# Questions for RaiA: Reworking a Minibinder One Round at a Time

The target is the ribosome-associated translation inhibitor RaiA from Dyella; the chain shown may be one domain of it.

Target sequence: MSFLIEVSFLDMRPSKALYEDISRHALQLEHFAPTLTDCRITVRHTEARHRTGNHYRVLARVSLPGAQFEARRETGNDTHADVHVAVRDTFAALRRQLQDFLQVRRGEVKHHERPDAR

Starting minibinder, 87 residues: MREVVFKEDERGNVWGSLAKTAEELEAFREYLERNHPEIVEELRRKEWRVVDAPEPGSGAPLVEMPAELMERYADAFEELLRRRRRR

Backbone model:
Amino acid sequence: MSFLIEVSFLDMRPSKALYEDISRHALQLEHFAPTLTDCRITVRHTEARHRTGNHYRVLARVSLPGAQFEARRETGNDTHADVHVAVRDTFAALRRQLQDFLQVRRGEVKHHERPDAR
Amino acid sequence: MREVVFKEDERGNVWGSLAKTAEELEAFREYLERNHPEIVEELRRKEWRVVDAPEPGSGAPLVEMPAELMERYADAFEELLRRRRRR
Repeated sequence: MSFLIEVSFLDMRPSKALYEDISRHALQLEHFAPTLTDCRITVRHTEARHRTGNHYRVLARVSLPGAQFEARRETGNDTHADVHVAVRDTFAALRRQLQDFLQVRRGEVKHHERPDAR
Repeated sequence: MREVVFKEDERGNVWGSLAKTAEELEAFREYLERNHPEIVEELRRKEWRVVDAPEPGSGAPLVEMPAELMERYADAFEELLRRRRRR
């Protein structure tokens, strides 16, 4: 069963270049966590009431057996200069969530997790 | 533009899909024929289709086409909406 990647562009021009960037990040994440079954990303053009210019919101969800994780980022903050940066940071947040989840799952299954486990 | 979804098929080709009302599709078809005949020719040569919405009564048919063409198609629709909005 292959890893599904789906990218939704809401109220904005779809971009093959942006799809390819998102796909690269998703495949890197799947390489890190091979049990991932799908990655669904939404990129939305939004209006910022306290800022001028175009603003984008990136929302990503990943799934694996028994768990789902979400992360989101917006452009227009000082740390998110463009949508590609927001994509990068979204996937970094997902990776941190997956790392934490996998450490918990490892602890539930590892036979040497505790020095005094019986 | 509303929602456009990109995803891969089993052969690795990237497809775009979007939902349009029948009225929007008719107006868009007329616009494309007049202003972007190259896109109309591409659509005739490539597999694309209008599919029913997933739920009866949702009202929105879907159009699927290769992602490169969808990118071009979405731009043309945006031009149409801008021109209608100016009045």

Nothing here has been tested at the bench: the structures and the outcomes alike are a model's predictions.

## 1. M1W and E71S

What happens when the binder's first residue grows and a helix residue shrinks? The baseline, meaning the best design so far, is the starting sequence. Its M1, in a loop, only grazes the target's D11 and P14. Its E71, on helix 3, uses its side chain to hydrogen-bond to the backbone of the target's K16. The round makes two substitutions, M1W and E71S.

The pair scores far below the baseline, which stays. The model finds no placement it trusts, so there are no new contacts to read. Serine is shorter than glutamate and carries no charge, which may weaken the hold near K16, but M1W could equally be to blame.

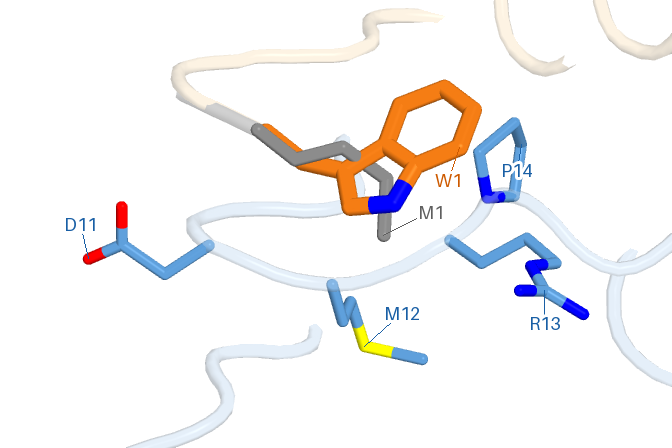
M1W in close-up, with the old side chain in gray, the new one in orange and target residues D11, M12, R13 and P14 in blue. Each close-up shows one of several predicted models, with close polar atoms joined by dashes; the text goes by what most predictions agree on, which may be fewer bonds.

## 2. V4L and K7N

Can the binder's first strand take a slightly larger residue at one position and a neutral one at another? V4 pairs backbone to backbone with the target's F9 and rests against P14. K7 lies against the target's E6. The substitutions are V4L and K7N.

Again the design lands far below the baseline, and the starting sequence remains in place. No reliable pose comes back, so the contacts cannot tell us which change hurts. One plausible factor is charge: lysine suits acidic E6, and asparagine has no charge to offer it.

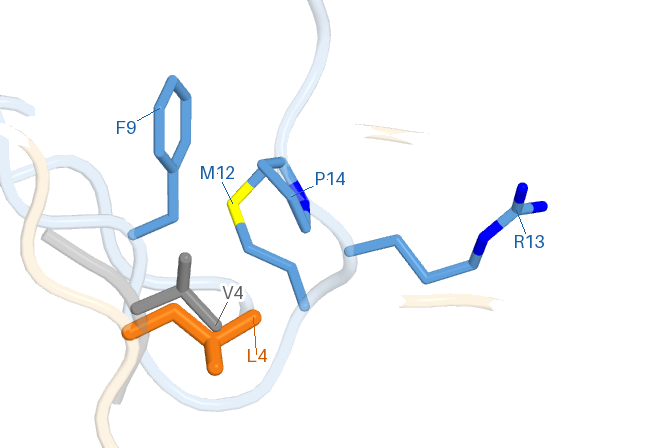
V4L in close-up, with target residues F9, M12, R13 and P14.

## 3. E3L and E24H

Would a greasy residue do better than an acidic one at the start of that strand? E3 hydrogen-bonds to the target's S8 and also covers L10. E24, on helix 1, has no lasting contact with the target. This round joins E3L to E24H.

It scores far below the baseline, which is kept, and once more the model cannot place the binder with confidence. Leucine's side chain cannot hydrogen-bond to S8 as glutamate's can, and that may count against it. Still, E24H came along too, and nothing here separates the two.

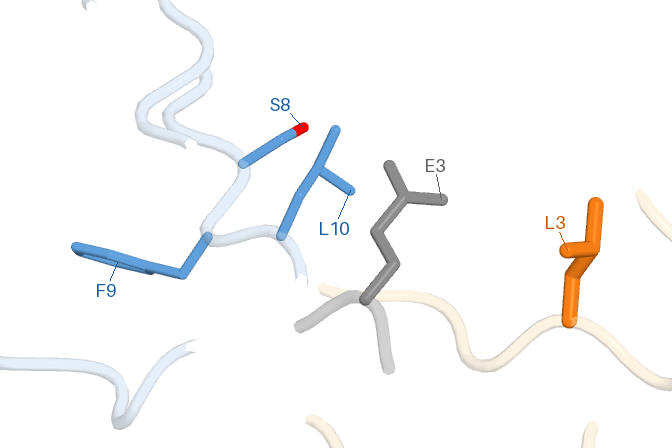
E3L in close-up, the variant laid onto the earlier design's pose, with target residues S8, F9 and L10.

## 4. E8K and A22R

What if two residues at the margin become positively charged? E8, near the end of strand 1, lightly brushes the target's I5 and Y19. A22, on helix 1, does not reach the target. The substitutions are E8K and A22R.

This pair scores above the baseline and becomes the new one, so K8 and R22 are carried forward. Yet the modelled interface hardly changes: K8 only skims Y19, and R22 touches nothing on the target. The contacts do not explain the gain.

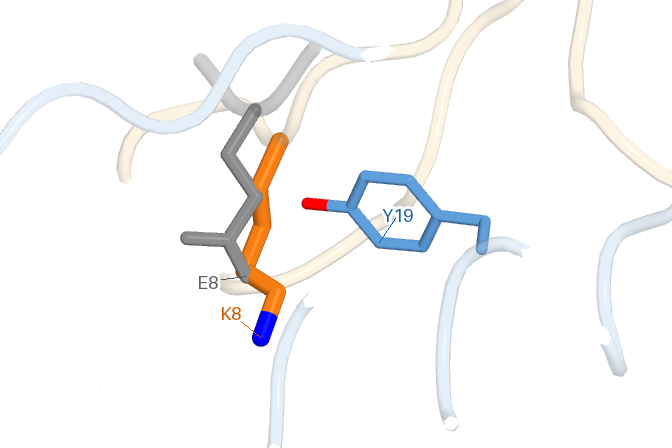
E8K in close-up, with target residue Y19.

## 5. K7Y and V14M

Do bigger side chains on the two strands buy a better interface? In the new baseline, K7 makes only passing contact with the target's I5, E6 and Y19, while V14, on strand 2, sits against K16 and Y19. The substitutions are K7Y and V14M.

The design scores below the baseline, so both are dropped. That may surprise you, because contacts appear: Y7 rests on E6, M14 extends to E20 as well as K16 and Y19, K8 forms a salt bridge with E20 and a backbone hydrogen bond to Y19, and E71 now leans on K16. Against this, E68 loses its packing and its salt bridge with K16. The tally does not settle the matter, but it does show that more contacts need not mean a better predicted binder.

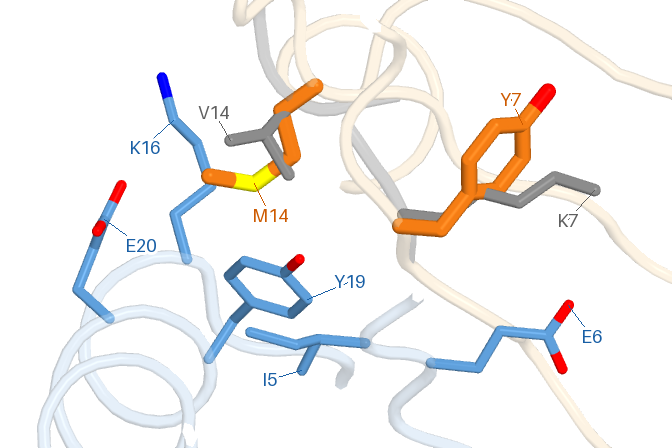
V14M and K7Y in close-up, with target residues I5, E6, K16, Y19 and E20.

## 6. A74L and D75N

How much do size and charge matter on helix 3? A74 nestles against the target's P14. Next to it, D75 packs against R13 and forms a salt bridge with it. The substitutions are A74L and D75N.

The result is far below the baseline, which does not move. L74 still meets P14, and N75 keeps a hydrogen bond to R13 but not the salt bridge. The binder's E78 picks up a salt bridge with R13 instead, evidently without making up the difference. Asparagine's lack of charge beside a positive arginine is a likely cost, though leucine's extra bulk may share the blame.

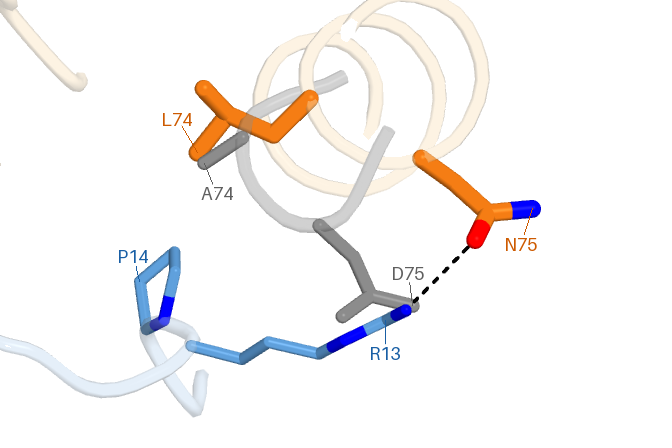
D75N and A74L in close-up, with target residues R13 and P14.

## 7. R2A and E68M

Is a charged side chain needed when the contact listed for it runs through the backbone? R2, in the opening loop, pairs backbone to backbone with the target's D11. E68, on helix 3, lies against K16 and forms a salt bridge with it. The substitutions are R2A and E68M.

They score far below the baseline, which holds, and the model offers no dependable pose. Alanine has a backbone too, but it removes a positive charge close to acidic D11, and that may matter. E68M also removes a charge, so the blame cannot be assigned.

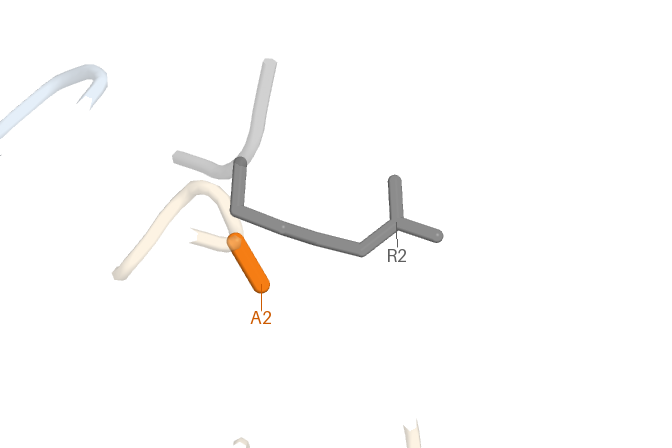
R2A in close-up, with no target residue close enough to be drawn.

## 8. F28H and P61V

Can substitutions that never meet the target change the outcome? F28 lies on helix 1 and P61 on strand 4, and neither has a lasting target contact. The substitutions are F28H and P61V.

Together they score above the baseline, and H28 and V61 join the design. Neither new residue touches the target either. The interface gives no reason for the gain; an effect on the binder's own fold is possible, but the contacts cannot show it.

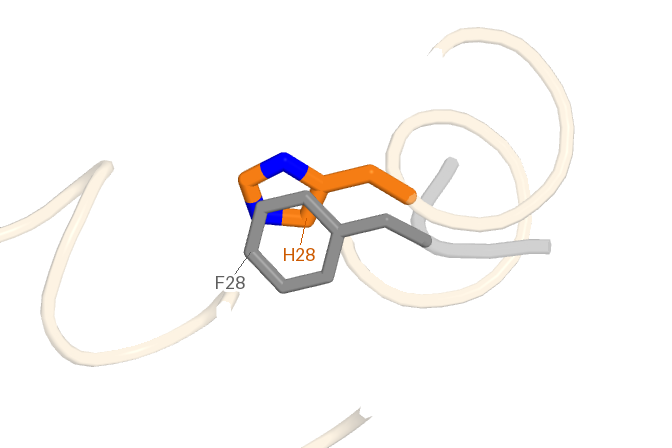
F28H in close-up, with no target residue close enough to be drawn.

## 9. K8F and V14W

The target's Y19 is aromatic, so would aromatic partners suit it? K8 now rests against Y19, and V14 covers both K16 and Y19. The substitutions are K8F and V14W.

The pair falls far below the baseline, and K8 and V14 stay. F8 turns up against I5 rather than Y19. W14 keeps Y19 but lets go of K16. Elsewhere, F6 loses S15 and K16, and A67 loses K16. The likely trouble is bulk: two large rings may push neighboring residues off the target.

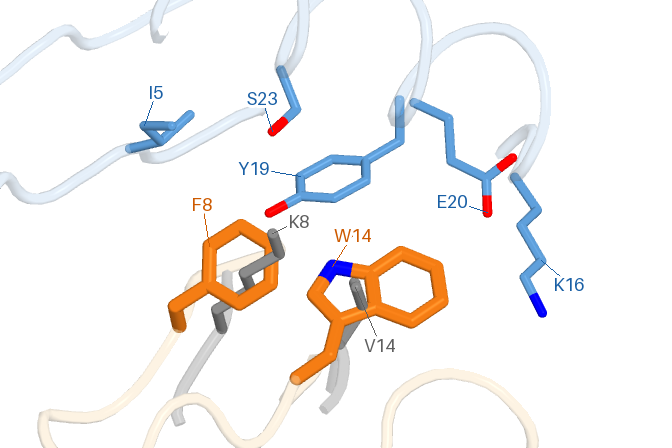
V14W and K8F in close-up, with target residues I5, K16, Y19, E20 and S23.

## 10. A74S and L80F

Position 74 comes up again, this time with a small residue. What does a modest change there do? A74 touches the target's P14, while L80, farther along helix 3, touches nothing on the target. The substitutions are A74S and L80F.

This design scores above the baseline and replaces it, carrying S74 and F80 forward. S74 still sits against P14, and F80 remains clear of the target. The visible shifts are at the other end of the binder: R2 gains backbone hydrogen bonding with D11 and a side-chain hydrogen bond to the backbone of M12, while E3 lets go of S8. Serine is small enough to keep the P14 contact, but why R2 responds is not evident.

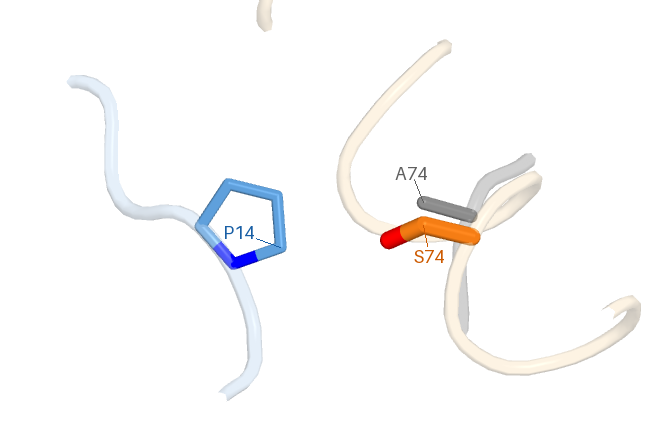
A74S in close-up, with target residue P14.

## 11. K8E and R22A

Here is a neat test: what if round 4 is undone inside the improved design? K8 rests on the target's Y19, and R22 has no target contact. The substitutions K8E and R22A restore the starting residues.

The score is level with the baseline, which therefore stays. E8 lies against Y19 just as K8 does, and A22 touches nothing. Y19 carries no charge, which may be why either sign is tolerated beside it. The gain seen in round 4 seems to depend on the rest of the sequence.

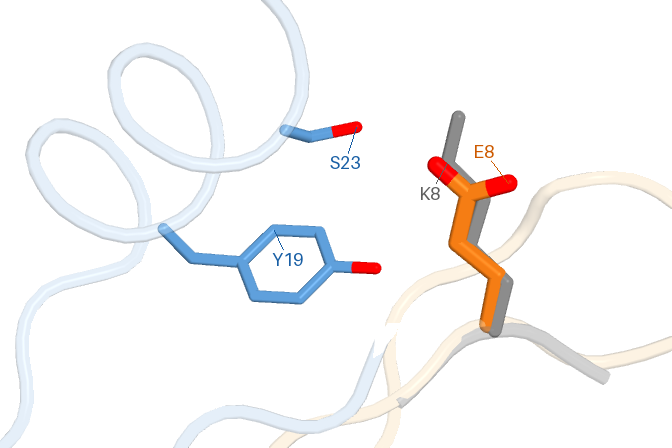
K8E in close-up, with target residues Y19 and S23.

## 12. E10L and A67D

Does adding a salt bridge improve the design? E10, in a loop, does not reach the target. A67, on helix 3, rests against K16. The substitutions are E10L and A67D.

This one scores far below the baseline, which is unchanged. D67 does gain a salt bridge with K16 and still packs against it, while L10 makes no contact. But F6 loses S15 and K16, and V14 loses K16. Which substitution causes this is unclear; what is clear is that one new charge pair does not guarantee a better prediction.

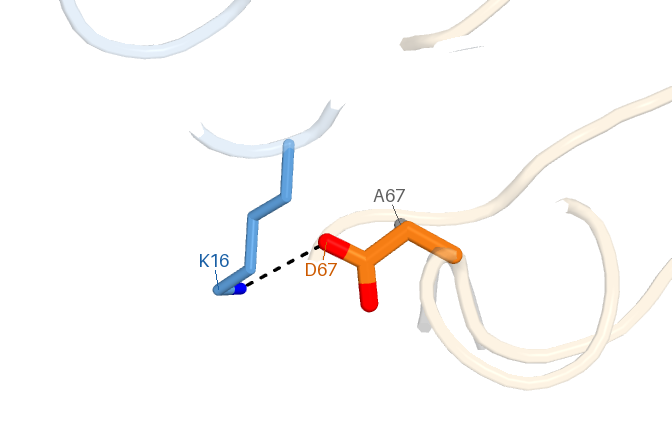
A67D in close-up, with target residue K16.

## 13. R2I and V14D

If R2's backbone contacts survive, is its side chain dispensable? R2 makes backbone hydrogen bonds with D11, and its side chain both packs against M12 and hydrogen-bonds to that residue's backbone. V14 covers K16 and Y19. The substitutions are R2I and V14D.

The design scores far below the baseline, so R2 and V14 remain. I2 does keep the backbone bonds to D11, but both M12 contacts go, since isoleucine's side chain has no polar group to offer. D14 gains a hydrogen bond to Y19 and loses K16. F6 also drops S15, and K8 drops Y19. Either substitution could be responsible.

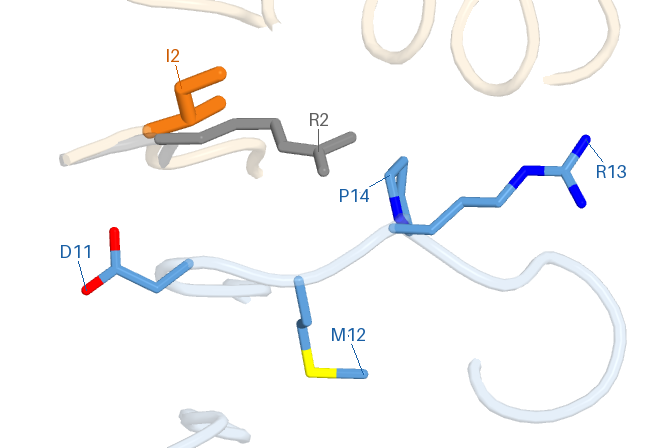
R2I in close-up, with target residues D11, M12, R13 and P14.

## 14. V4I and E71Q

How fine are the tolerances? V4 pairs with F9 through the backbone and meets P14. E71 touches P14, and its side chain hydrogen-bonds to the backbone of K16. The substitutions V4I and E71Q are both conservative.

Even so, the pair scores below the baseline and is set aside. I4 and Q71 keep every contact their predecessors had. E3 regains S8, and R2 loses its packing on M12. The contacts explain little; glutamine's missing negative charge near K16 is one possible factor.

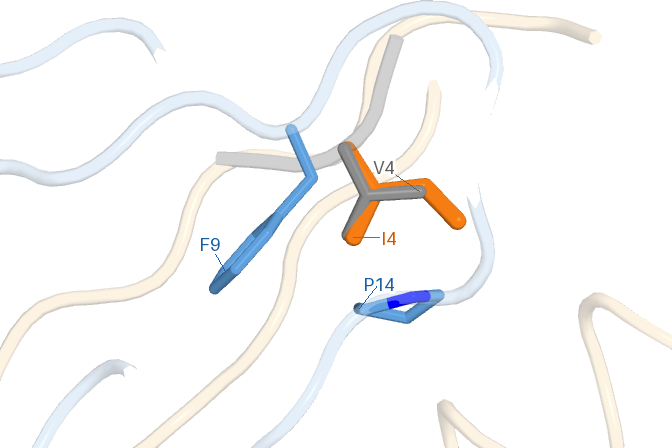
V4I in close-up, with target residues F9 and P14.

## 15. V4W and F6I

Can a large ring at position 4 stand in for the one at position 6? V4 is as before. F6 pairs with the target's V7 through the backbone and spreads over F9, P14, S15, K16 and Y19. The substitutions are V4W and F6I.

The answer comes in below the baseline, which stays. W4 makes the same contacts as V4. I6 keeps V7, F9 and Y19 but gives up P14, S15 and K16, plausibly because it is smaller and has no ring. M70 moves onto P14 and K16, and E3 regains its bond to S8, but R2 loses M12 and V5 loses S8.

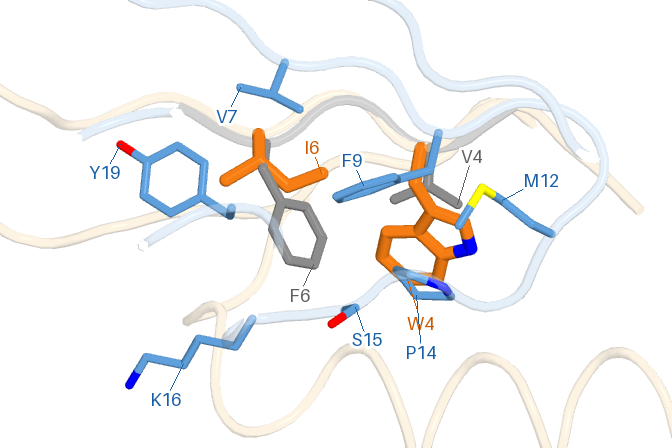
F6I and V4W in close-up, with target residues V7, F9, M12, P14, S15, K16 and Y19.

## 16. K8H and E68D

Does the salt bridge from helix 3 to K16 have to come from glutamate? K8 rests on Y19, while E68 packs against K16 and pairs with its charge. The substitutions are K8H and E68D.

The score matches the baseline, so nothing is replaced. H8 makes a backbone hydrogen bond to Y19. D68 loses K16 altogether, probably because aspartate is shorter. E71 gains a salt bridge with R13, which may offset the loss.

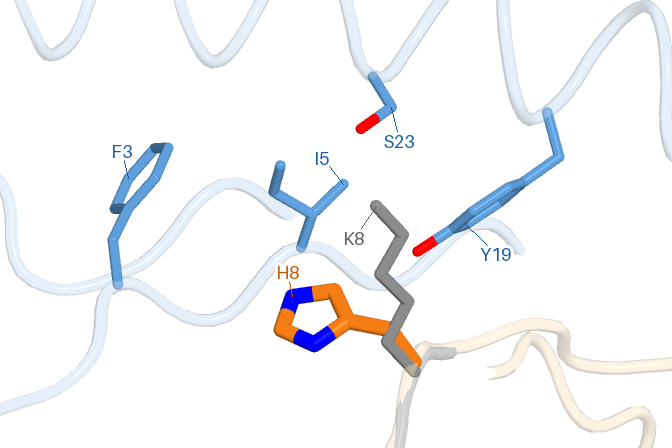
K8H in close-up, with target residues F3, I5, Y19 and S23.

## What this target wants from a binder

The best design overall is the one from round 10, predicted to be far better than the start. It carries E8K, A22R, F28H, P61V, A74S and L80F.

Final sequence: MREVVFKKDERGNVWGSLAKTREELEAHREYLERNHPEIVEELRRKEWRVVDAPEPGSGAVLVEMPAELMERYSDAFEEFLRRRRRR

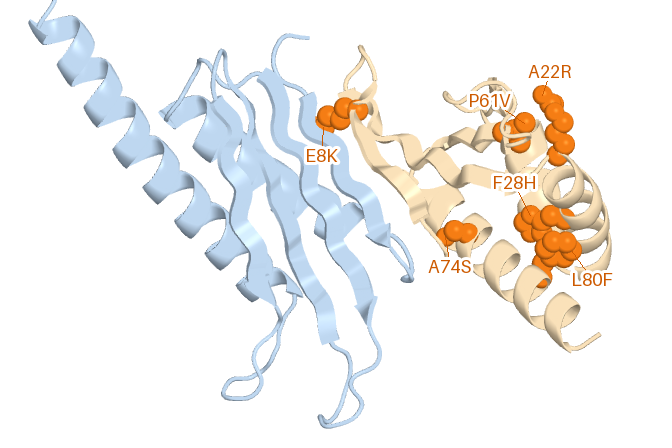
The whole final complex, with the target in pale blue, the binder in pale orange and the side chains that differ from the start as orange spheres.

The predictions favor a binder whose first strand pairs with the target's V7 and F9, flanked by a loop at D11 and M12 and a helix over R13, P14 and K16. Every substitution was tested in a pair, so each lesson is a lean, not a proof.

On the strand, position 4 favors compact valine: leucine, isoleucine and tryptophan all came in lower. Position 6 favors a broad aromatic ring, and position 7 a lysine near acidic E6. Position 8 is forgiving, with lysine, glutamate and histidine level in the later design. Position 14 favors valine over methionine, tryptophan or aspartate.

In the loop, keep arginine at position 2, since alanine and isoleucine both came with large drops. On the helix, the predictions favor glutamate at 71, a small residue at 74 and aspartate at 75 to face R13. Glutamate at 68 pairs with K16, but aspartate did as well without that contact.

Avoid crowding the strands with bulk, neutralizing charges that face R13 or E6, and judging a design by its number of contacts. Remember too that F28H and P61V helped without touching the target.